# Side-chain substitutions in a minibinder against a BrnT family toxin

The target is a BrnT family toxin from Actinomycetes.

Target sequence: MKERYRFDEASYDAIAGAGLHWTDVQDVLHGKPKVREHIGAVLRIAAQDRRHRWIAVSLIEEDVDNEFLVVSARLLDAAEIAGIERAFREGTKS

Starting binder sequence: SNDTPPQIREKLVRFWEWIERNVKTVAELRRIAGDEELAKAPLRAAVGPIKEGDAREVVRLFVLDQAPVLLVKLGREEERARQ

Structure prediction before any mutation:
């Protein structure tokens, strides 16, 4: 079952307010490698855009299964990035 | 010293659950999400004792990543209740 990501006017406003463009968010949503986590109703996806910036996107699941509304997005800070890179390093060590 | 990222995430989940049980309106959620110090008392109620640095980080992640989603969720619930 393929996930679908929806944007509404509030989505675009929140993305712009964070200094990002909706295409940066699309890069993240379809990018790899990515970190996904669910915390209650929140789906959070973090990945790099085409410019290799780490961005986290917060989404809410819609009534229709596998459809998610983009609610907000932001750049990750250096400590968050270091944590992700450390986790990938630990997962790939031989 | 400070919690690891998984420990922070565990506390974030417990805080989210507490908020869902105890915060019933958009207005109340906006108030809590808008003031780090206002958020810390509910956070301590949710997770118990917590070091200041860890509390600040949990509140930051809640405000940045979670509160916007909860506001959408509660806003939808309030709209349905008016109909």
């Amino acid at each position: 079952m393929k996930e679908r990501y929806r944007f509404d006017e509030a989505s675009y406003d929140a993305i712009a307010g964070a200094g990002l463009h909706w295409t940066d968010v699309q890069d993240v949503l379809h990018g790899k490698p990515k970190v996904r986590e669910h915390i209650g109703a929140v789906l959070r996806i973090a990945a790099q855009d085409r410019r290799h910036r780490w961005i986290a996107v917060s989404l809410i699941e819609e009534d229709v299964d596998n459809e998610f509304l983009v609610v907000s997005a932001r750049l990750l800070d250096a400590a968050e990035i270091a944590g992700i890179e450390r986790a990938f390093r630990e997962g790939t060590k031989s | 010293s400070n919690d690891t990222p998984p420990q922070i995430r565990e506390k974030l989940v417990r805080f989210w659950e507490w908020i869902e049980r105890n915060v019933k309106t958009v207005a109340e959620l906006r108030r809590i999400a808008g003031d780090e110090e206002l958020a810390k008392a509910p956070l301590r109620a949710a997770v118990g004792p917590i070091k200041e640095g860890d509390a600040r980080e949990v509140v930051r992640l809640f405000v940045l990543d979670q509160a916007p989603v909860l506001l959408v969720k509660l806003g939808r619930e309030e709209e349905r209740a008016r109909q």

Every structure described here, and every gain or loss in binding, is a computational estimate rather than a measurement.

## Variant 1: R9A, L61V, Q66V

In the starting binder, the first template, Arg9 forms a salt bridge with target Glu37, Leu61 grazes target Arg74 and Glu80, and Gln66 rests against target Ile39 and Val42.

Predicted binding is improved, and this variant becomes the template. Ala9 still touches target Glu37, Val61 meets target Arg44, and Val66 makes only marginal contact. These contacts do not clearly explain the gain.

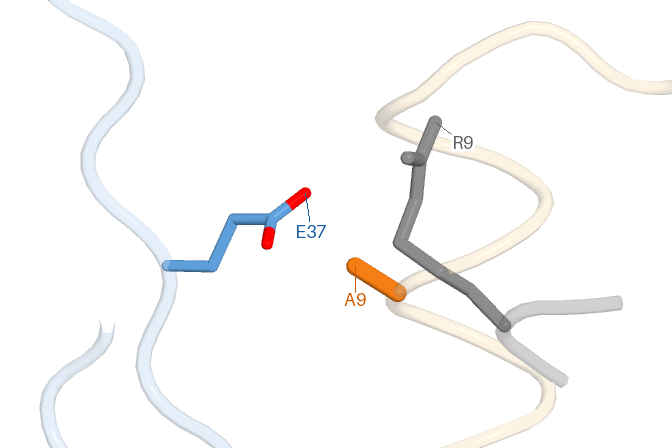
R9A beside target Glu37, with the old side chain gray, the new one orange and target residues blue. These views use one predicted model apiece and draw its polar contacts as dashes; the description keeps to bonds found in a majority of the models.

## Variant 2: P6N, L12Q, V69Y, K73Y

Binder Pro6 has no steady partner, Leu12 touches target Ile39, and Lys73 touches target Ala41. Binder Val69 nestles among target Val42, Ser58, Ile60 and Val71.

The variant is a much poorer predicted binder. It docks differently, with Tyr69 hydrogen-bonded to target Asp8 and Gln12 to the backbone of target Ala41. Tyrosine is probably too large for the valine's site, although the other substitutions may contribute.

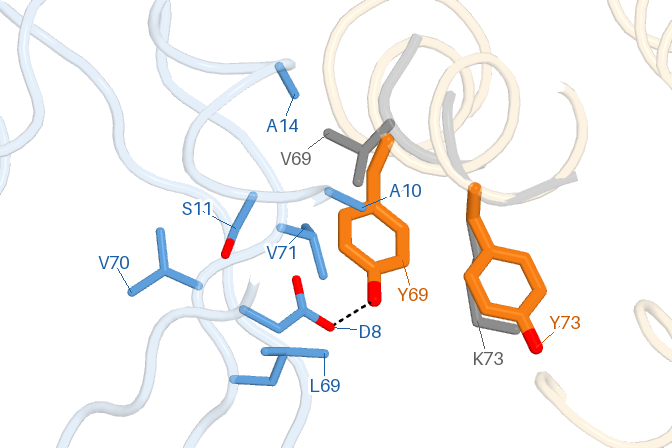
V69Y and K73Y near target Asp8, Ala10 and Val71, with the old binder superimposed on the new pose.

## Variant 3: R60E, P68I, V72T, K73L

Binder Arg60 forms salt bridges with target Asp77 and Glu80. Along the same helix, Pro68 grazes target Val71 and Ser72, Val72 meets target Ile60 and Val71, and Lys73 meets target Ala41.

Predicted binding is sharply reduced, and the binder cannot be placed reliably. One plausible cause is that Glu60 would face two acidic target side chains, turning attraction into repulsion.

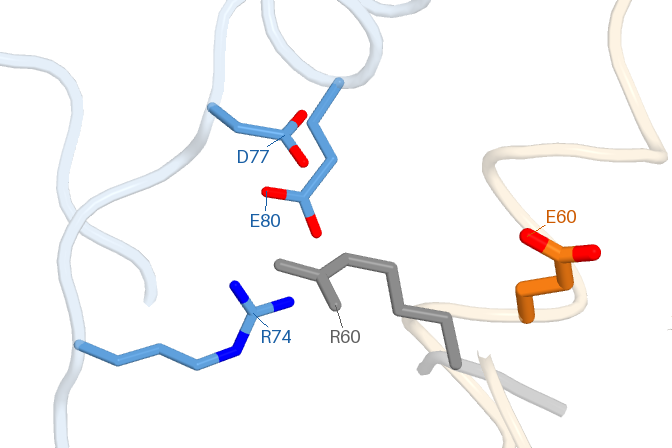
R60E with target Arg74, Asp77 and Glu80.

## Variant 4: P5L, L12F, L64K, D65A

Binder Pro5, Leu12 and Leu64 contact target Ala87, Ile39 and Arg74, respectively. Binder Asp65 pairs with target Arg44 and Arg74, and makes a backbone hydrogen bond with target Ser58.

These substitutions are predicted to impair binding severely, and no dependable structure emerges. Removing a carboxylate from two target arginines while adding a lysine nearby probably leaves too much positive charge.

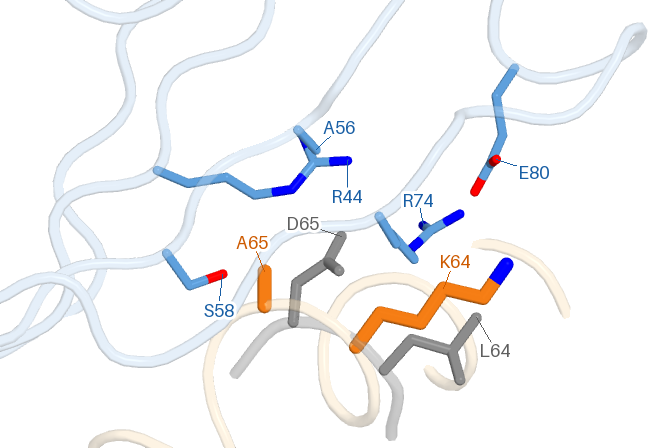
D65A and L64K near target Arg44, Ser58 and Arg74, overlaid on the template's pose.

## Variant 5: L12M, D65K, P68R

Binder Leu12 lies against target Ile39, Asp65 bridges target Arg44 and Arg74, and Pro68 skims target Val71 and Ser72.

The complex is predicted to be strongly destabilized, and its geometry is uncertain. The target arginines would likely repel Lys65, and binder Arg68 adds further positive charge.

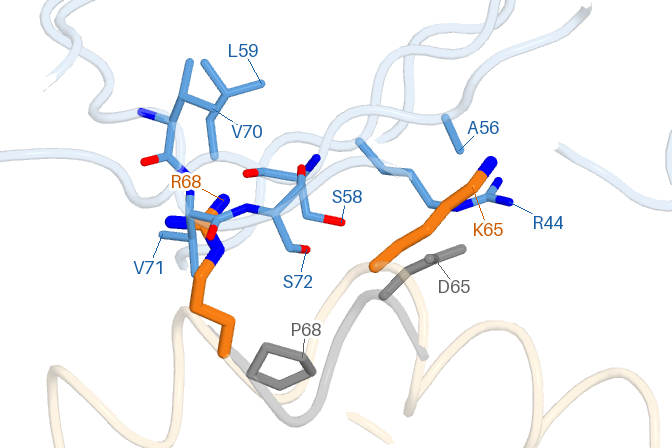
D65K and P68R near target Arg44, Ser58 and Ser72, overlaid on the template's pose.

## Variant 6: D3Q, W16Q, P68Y

Binder Trp16 covers the target from Ile39 through Val42. Binder Asp3 has no lasting contact, and Pro68 only light ones.

Predicted binding is reduced. The binder shifts, with Gln16 hydrogen-bonding to the target backbone at Ile39 and Ala41, Gln3 reaching target Ile84, and Tyr68 meeting target Ser72. These additions may not repay the lost nonpolar contacts, including that of binder Val13 with target Ile39.

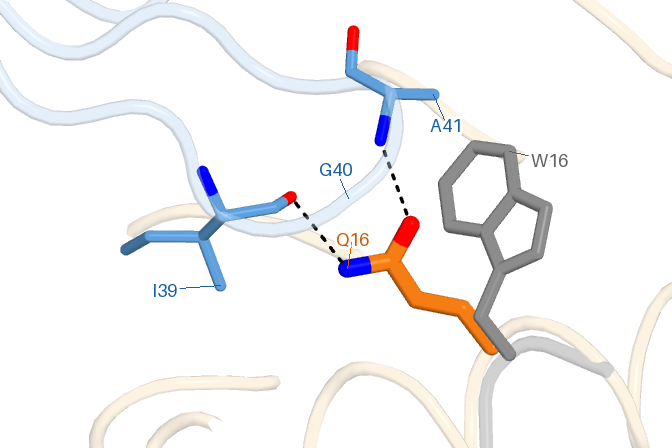
W16Q beside target Ile39, Gly40 and Ala41, with the old binder superimposed on the new pose.

## Variant 7: W16M, V61L

Binder Trp16 spans the target's Gly40–Ala41 loop and its flanking residues, while Val61 touches target Arg44.

This pair is predicted to improve binding and is carried forward. Met16 rests on target Gly40, and the restored Leu61 makes only glancing contacts. Elsewhere, binder Val66, Pro68 and Lys73 gain contacts with target Val42, Ser72 and Ile60, respectively, suggesting that the binder's fourth helix seats better.

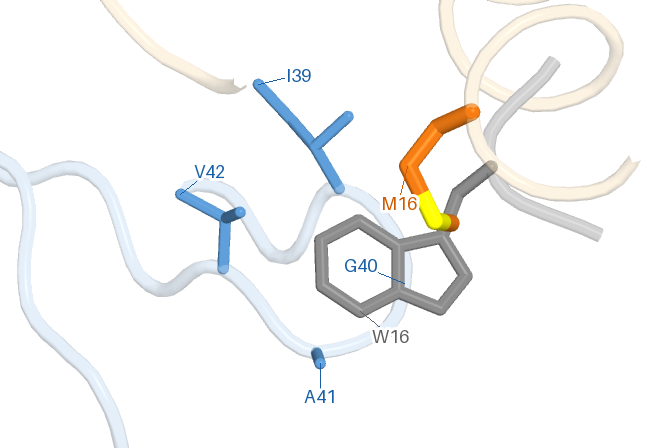
W16M against target Ile39 through Val42.

## Variant 8: R60K, L64K, V66S, R76Y

Binder Arg60 pairs with target Asp77 and Glu80, and Arg76 with target Glu62. Between them, Leu64 leans on target Arg74, and Val66 on target Ile39 and Val42.

Predicted binding is greatly reduced. The binder adopts another orientation, in which Ser66 brushes target Ile39 and the other new residues lack steady partners. Losing salt bridges and nonpolar contacts together probably unseats the helix.

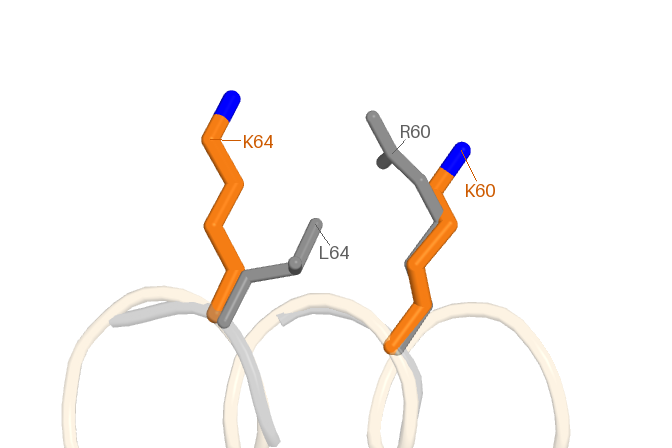
R60K and L64K, with the old binder superimposed on the new pose and no target residue near enough to draw.

## Variant 9: M16V, E20M, L64W, V72W

Binder Met16, Leu64 and Val72 contact target Gly40, Arg74 and Val71, respectively, while Glu20 grazes target Ala41.

The result is a far poorer predicted binder. Val16 meets target Ile39, Trp64 stays on target Arg74, and Trp72 reaches target Ile60 and Leu69. Binder Val66 and Pro68 lose contacts, however, so the bulky tryptophans may prevent a close fit.

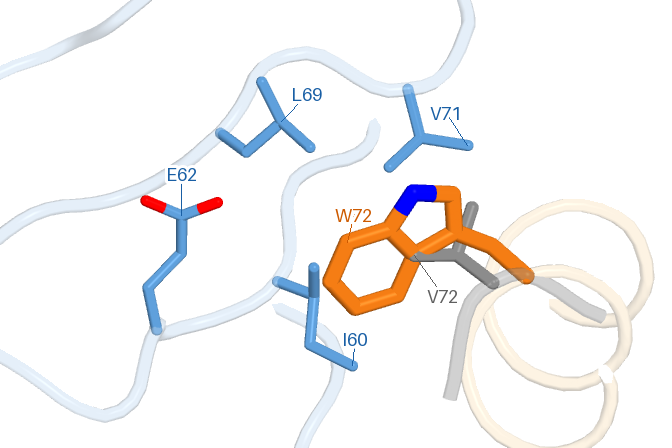
V72W among target Ile60, Glu62, Leu69 and Val71.

## Variant 10: K73V, R76N

Binder Lys73 lies against target Ile60, and Arg76 pairs with target Glu62 despite the nearby target Arg6.

The substitutions are predicted to destabilize the complex. Val73 keeps the contact with target Ile60, but Asn76 finds no partner, making the lost salt bridge the likelier cause.

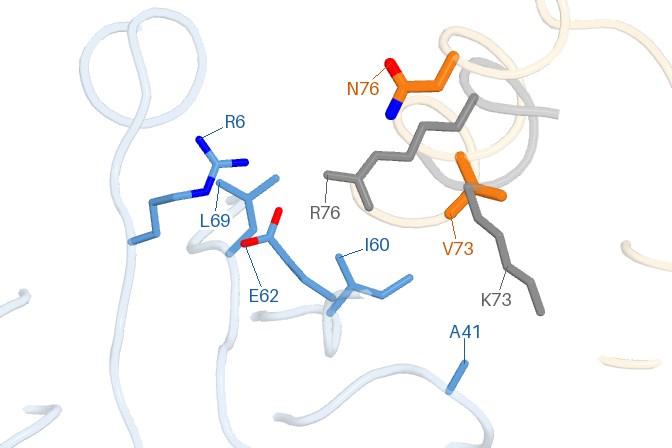
R76N and K73V near target Arg6, Ile60 and Glu62.

## Variant 11: R60M, V69E, R76P

Binder Arg60 and Arg76 supply salt bridges on either side of Val69, which sits among target Val42, Ser58, Ile60 and Val71.

Predicted binding falls steeply, leaving no trustworthy placement. Several causes are plausible: both arginines are gone, glutamate would bring charge into a largely nonpolar site, and proline can disrupt a helix.

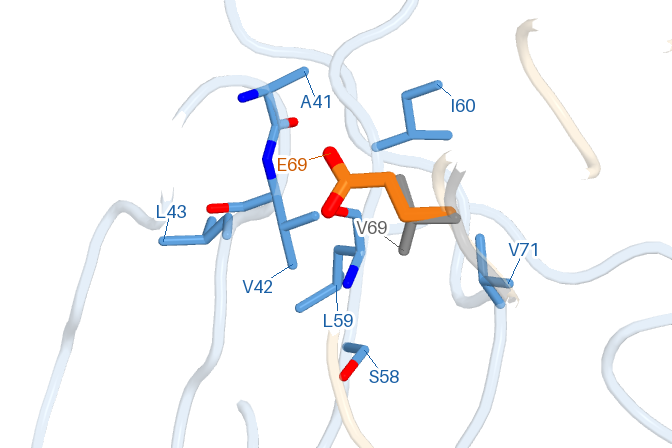
V69E among target Val42, Ser58, Ile60 and Val71, overlaid on the template's pose.

## Variant 12: A9W, D65S, P68H

Binder Ala9 skims target Glu37, Asp65 engages target Arg44 and Arg74, and Pro68 touches target Ser72.

This combination is predicted to impair binding greatly, and its contacts cannot be assigned with confidence. Serine cannot balance the target arginines' charge, which may explain the loss, though the two larger side chains could also interfere.

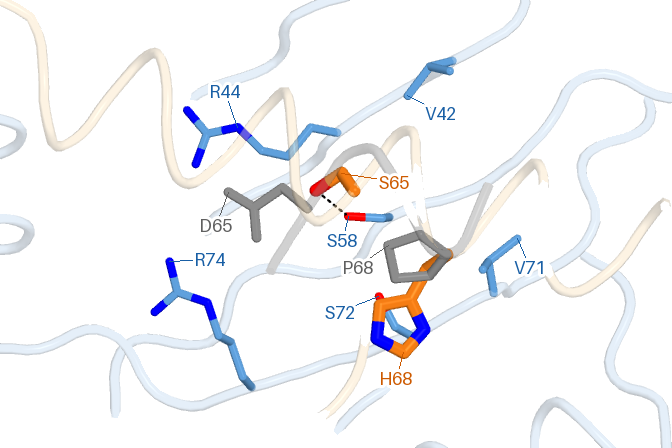
D65S and P68H with target Arg44, Ser72 and Arg74.

## Variant 13: A9M, E20Y, R76Y

Binder Ala9 and Glu20 lightly contact target Glu37 and Ala41, respectively, and Arg76 pairs with target Glu62.

The variant is a poorer predicted binder. Met9 rests against target Glu37 and Ile39, but Tyr20 has no steady partner and Tyr76 only brushes target Leu69. The missing salt bridge may outweigh the added packing.

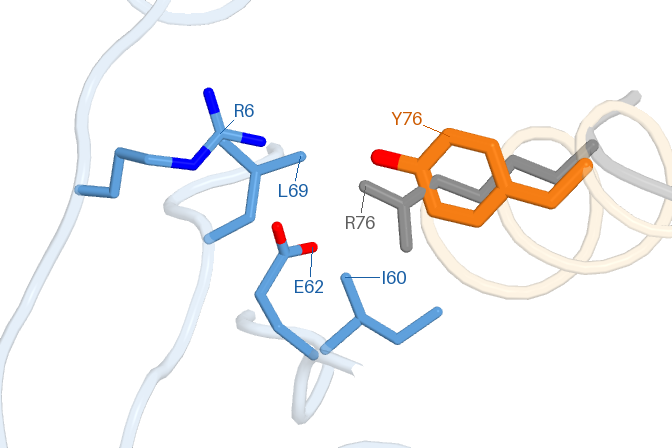
R76Y near target Arg6, Glu62 and Leu69.

## Variant 14: V13W, R60N, V66I, K73I

Binder Val13 touches target Ile39, Val66 touches target Ile39 and Val42, and Lys73 meets target Ile60. Binder Arg60 bridges target Asp77 and Glu80.

Predicted binding is reduced. Both new isoleucines preserve their predecessors' contacts, whereas Trp13 merely grazes target Gly40 and Asn60 engages nothing. Positions 13 and 60 are therefore the likelier sources of the loss.

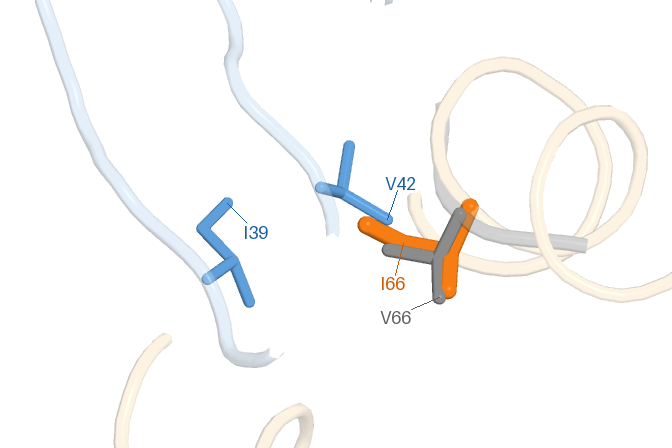
V66I against target Ile39 and Val42.

## Variant 15: A9Q, M16H, R76N

Binder Ala9 just reaches target Glu37, Met16 rests on target Gly40, and Arg76 pairs with target Glu62.

Together the substitutions are predicted to impair binding. Gln9 hydrogen-bonds to target Arg44 and His16 to the backbone of target Ile39, while Asn76 is unpaired. The new bonds apparently do not make up for the salt bridge.

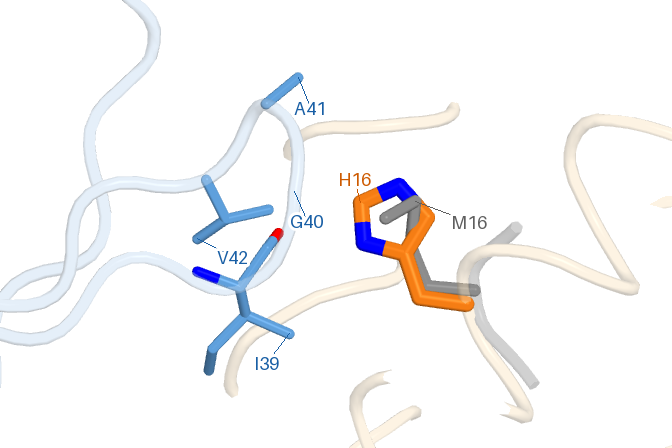
M16H beside target Ile39 through Val42.

## Variant 16: P6E, A9L, L61Q, A67T

Binder Pro6 and Ala67 lack steady partners. Ala9 grazes target Glu37, and Leu61 sits loosely by target Arg44, Arg74 and Glu80.

This variant is a better predicted binder and becomes the template. Leu9 lies against target Glu37 and Ile39, and Gln61 hydrogen-bonds to target Arg44 and Glu80; Glu6 makes only faint contact and Thr67 no steady one. An amide both donates and accepts hydrogen bonds, which probably suits this mixed-charge site, although no substitution is tested alone.

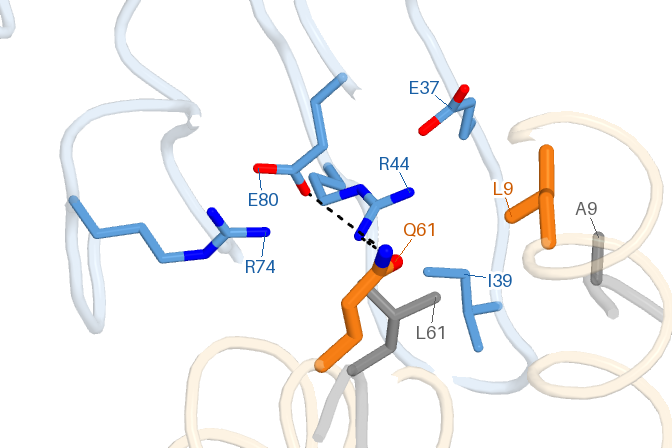
L61Q and A9L with target Glu37, Ile39, Arg44 and Glu80.

## Variant 17: V13T, A27E, Q61R

Binder Val13 touches target Ile39, Gln61 links target Arg44 and Glu80, and Ala27 has no regular contact.

Predicted binding is reduced. Arg61 gains a salt bridge with target Glu37 but sits close to target Arg44 and Arg74, while Thr13 only skims the surface. Charge repulsion and looser packing may both contribute.

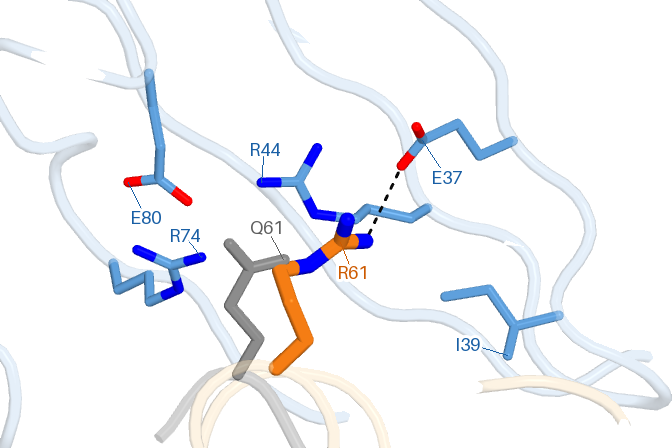
Q61R among target Glu37, Arg44, Arg74 and Glu80.

## The resulting design

Variant 16 is the best overall, a far better predicted binder than the start, with a confidently modelled interface. It carries P6E, R9L, W16M, L61Q, Q66V and A67T.

Final binder sequence: SNDTPEQILEKLVRFMEWIERNVKTVAELRRIAGDEELAKAPLRAAVGPIKEGDAREVVRQFVLDVTPVLLVKLGREEERARQ

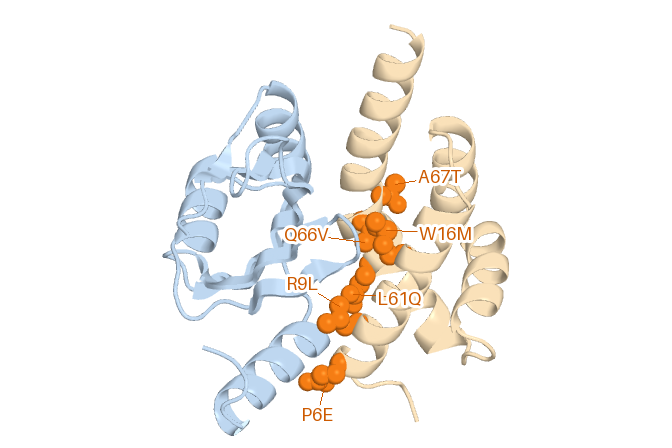
The final complex, with the target pale blue, the binder pale orange and side chains that differ from the start as orange spheres.

## What the target wants from a binder

Because substitutions come in groups, preferences at single positions are inferences. On the binder's fourth helix, the predictions favor Asp65 against target Arg44 and Arg74, Arg60 against target Asp77 and Glu80, and Arg76 against target Glu62. Every variant replacing one of these three is a poorer predicted binder. Neutral Gln61 suits the space between opposite target charges.

The predictions also favor compact nonpolar side chains. Binder Val66, Val69 and Val72 cover the target strands bearing Val42, Ile60 and Val71, supported by binder Leu64 and Pro68. From the binder's first helix, Leu9, Leu12, Val13 and Met16 gather around target Ile39.

They disfavor removing or reversing the charges at binder positions 60, 65 and 76, placing aromatic bulk at 64, 69 or 72, burying a charge at 69, and adding positive charge at 61 or 64, beside the target's arginines.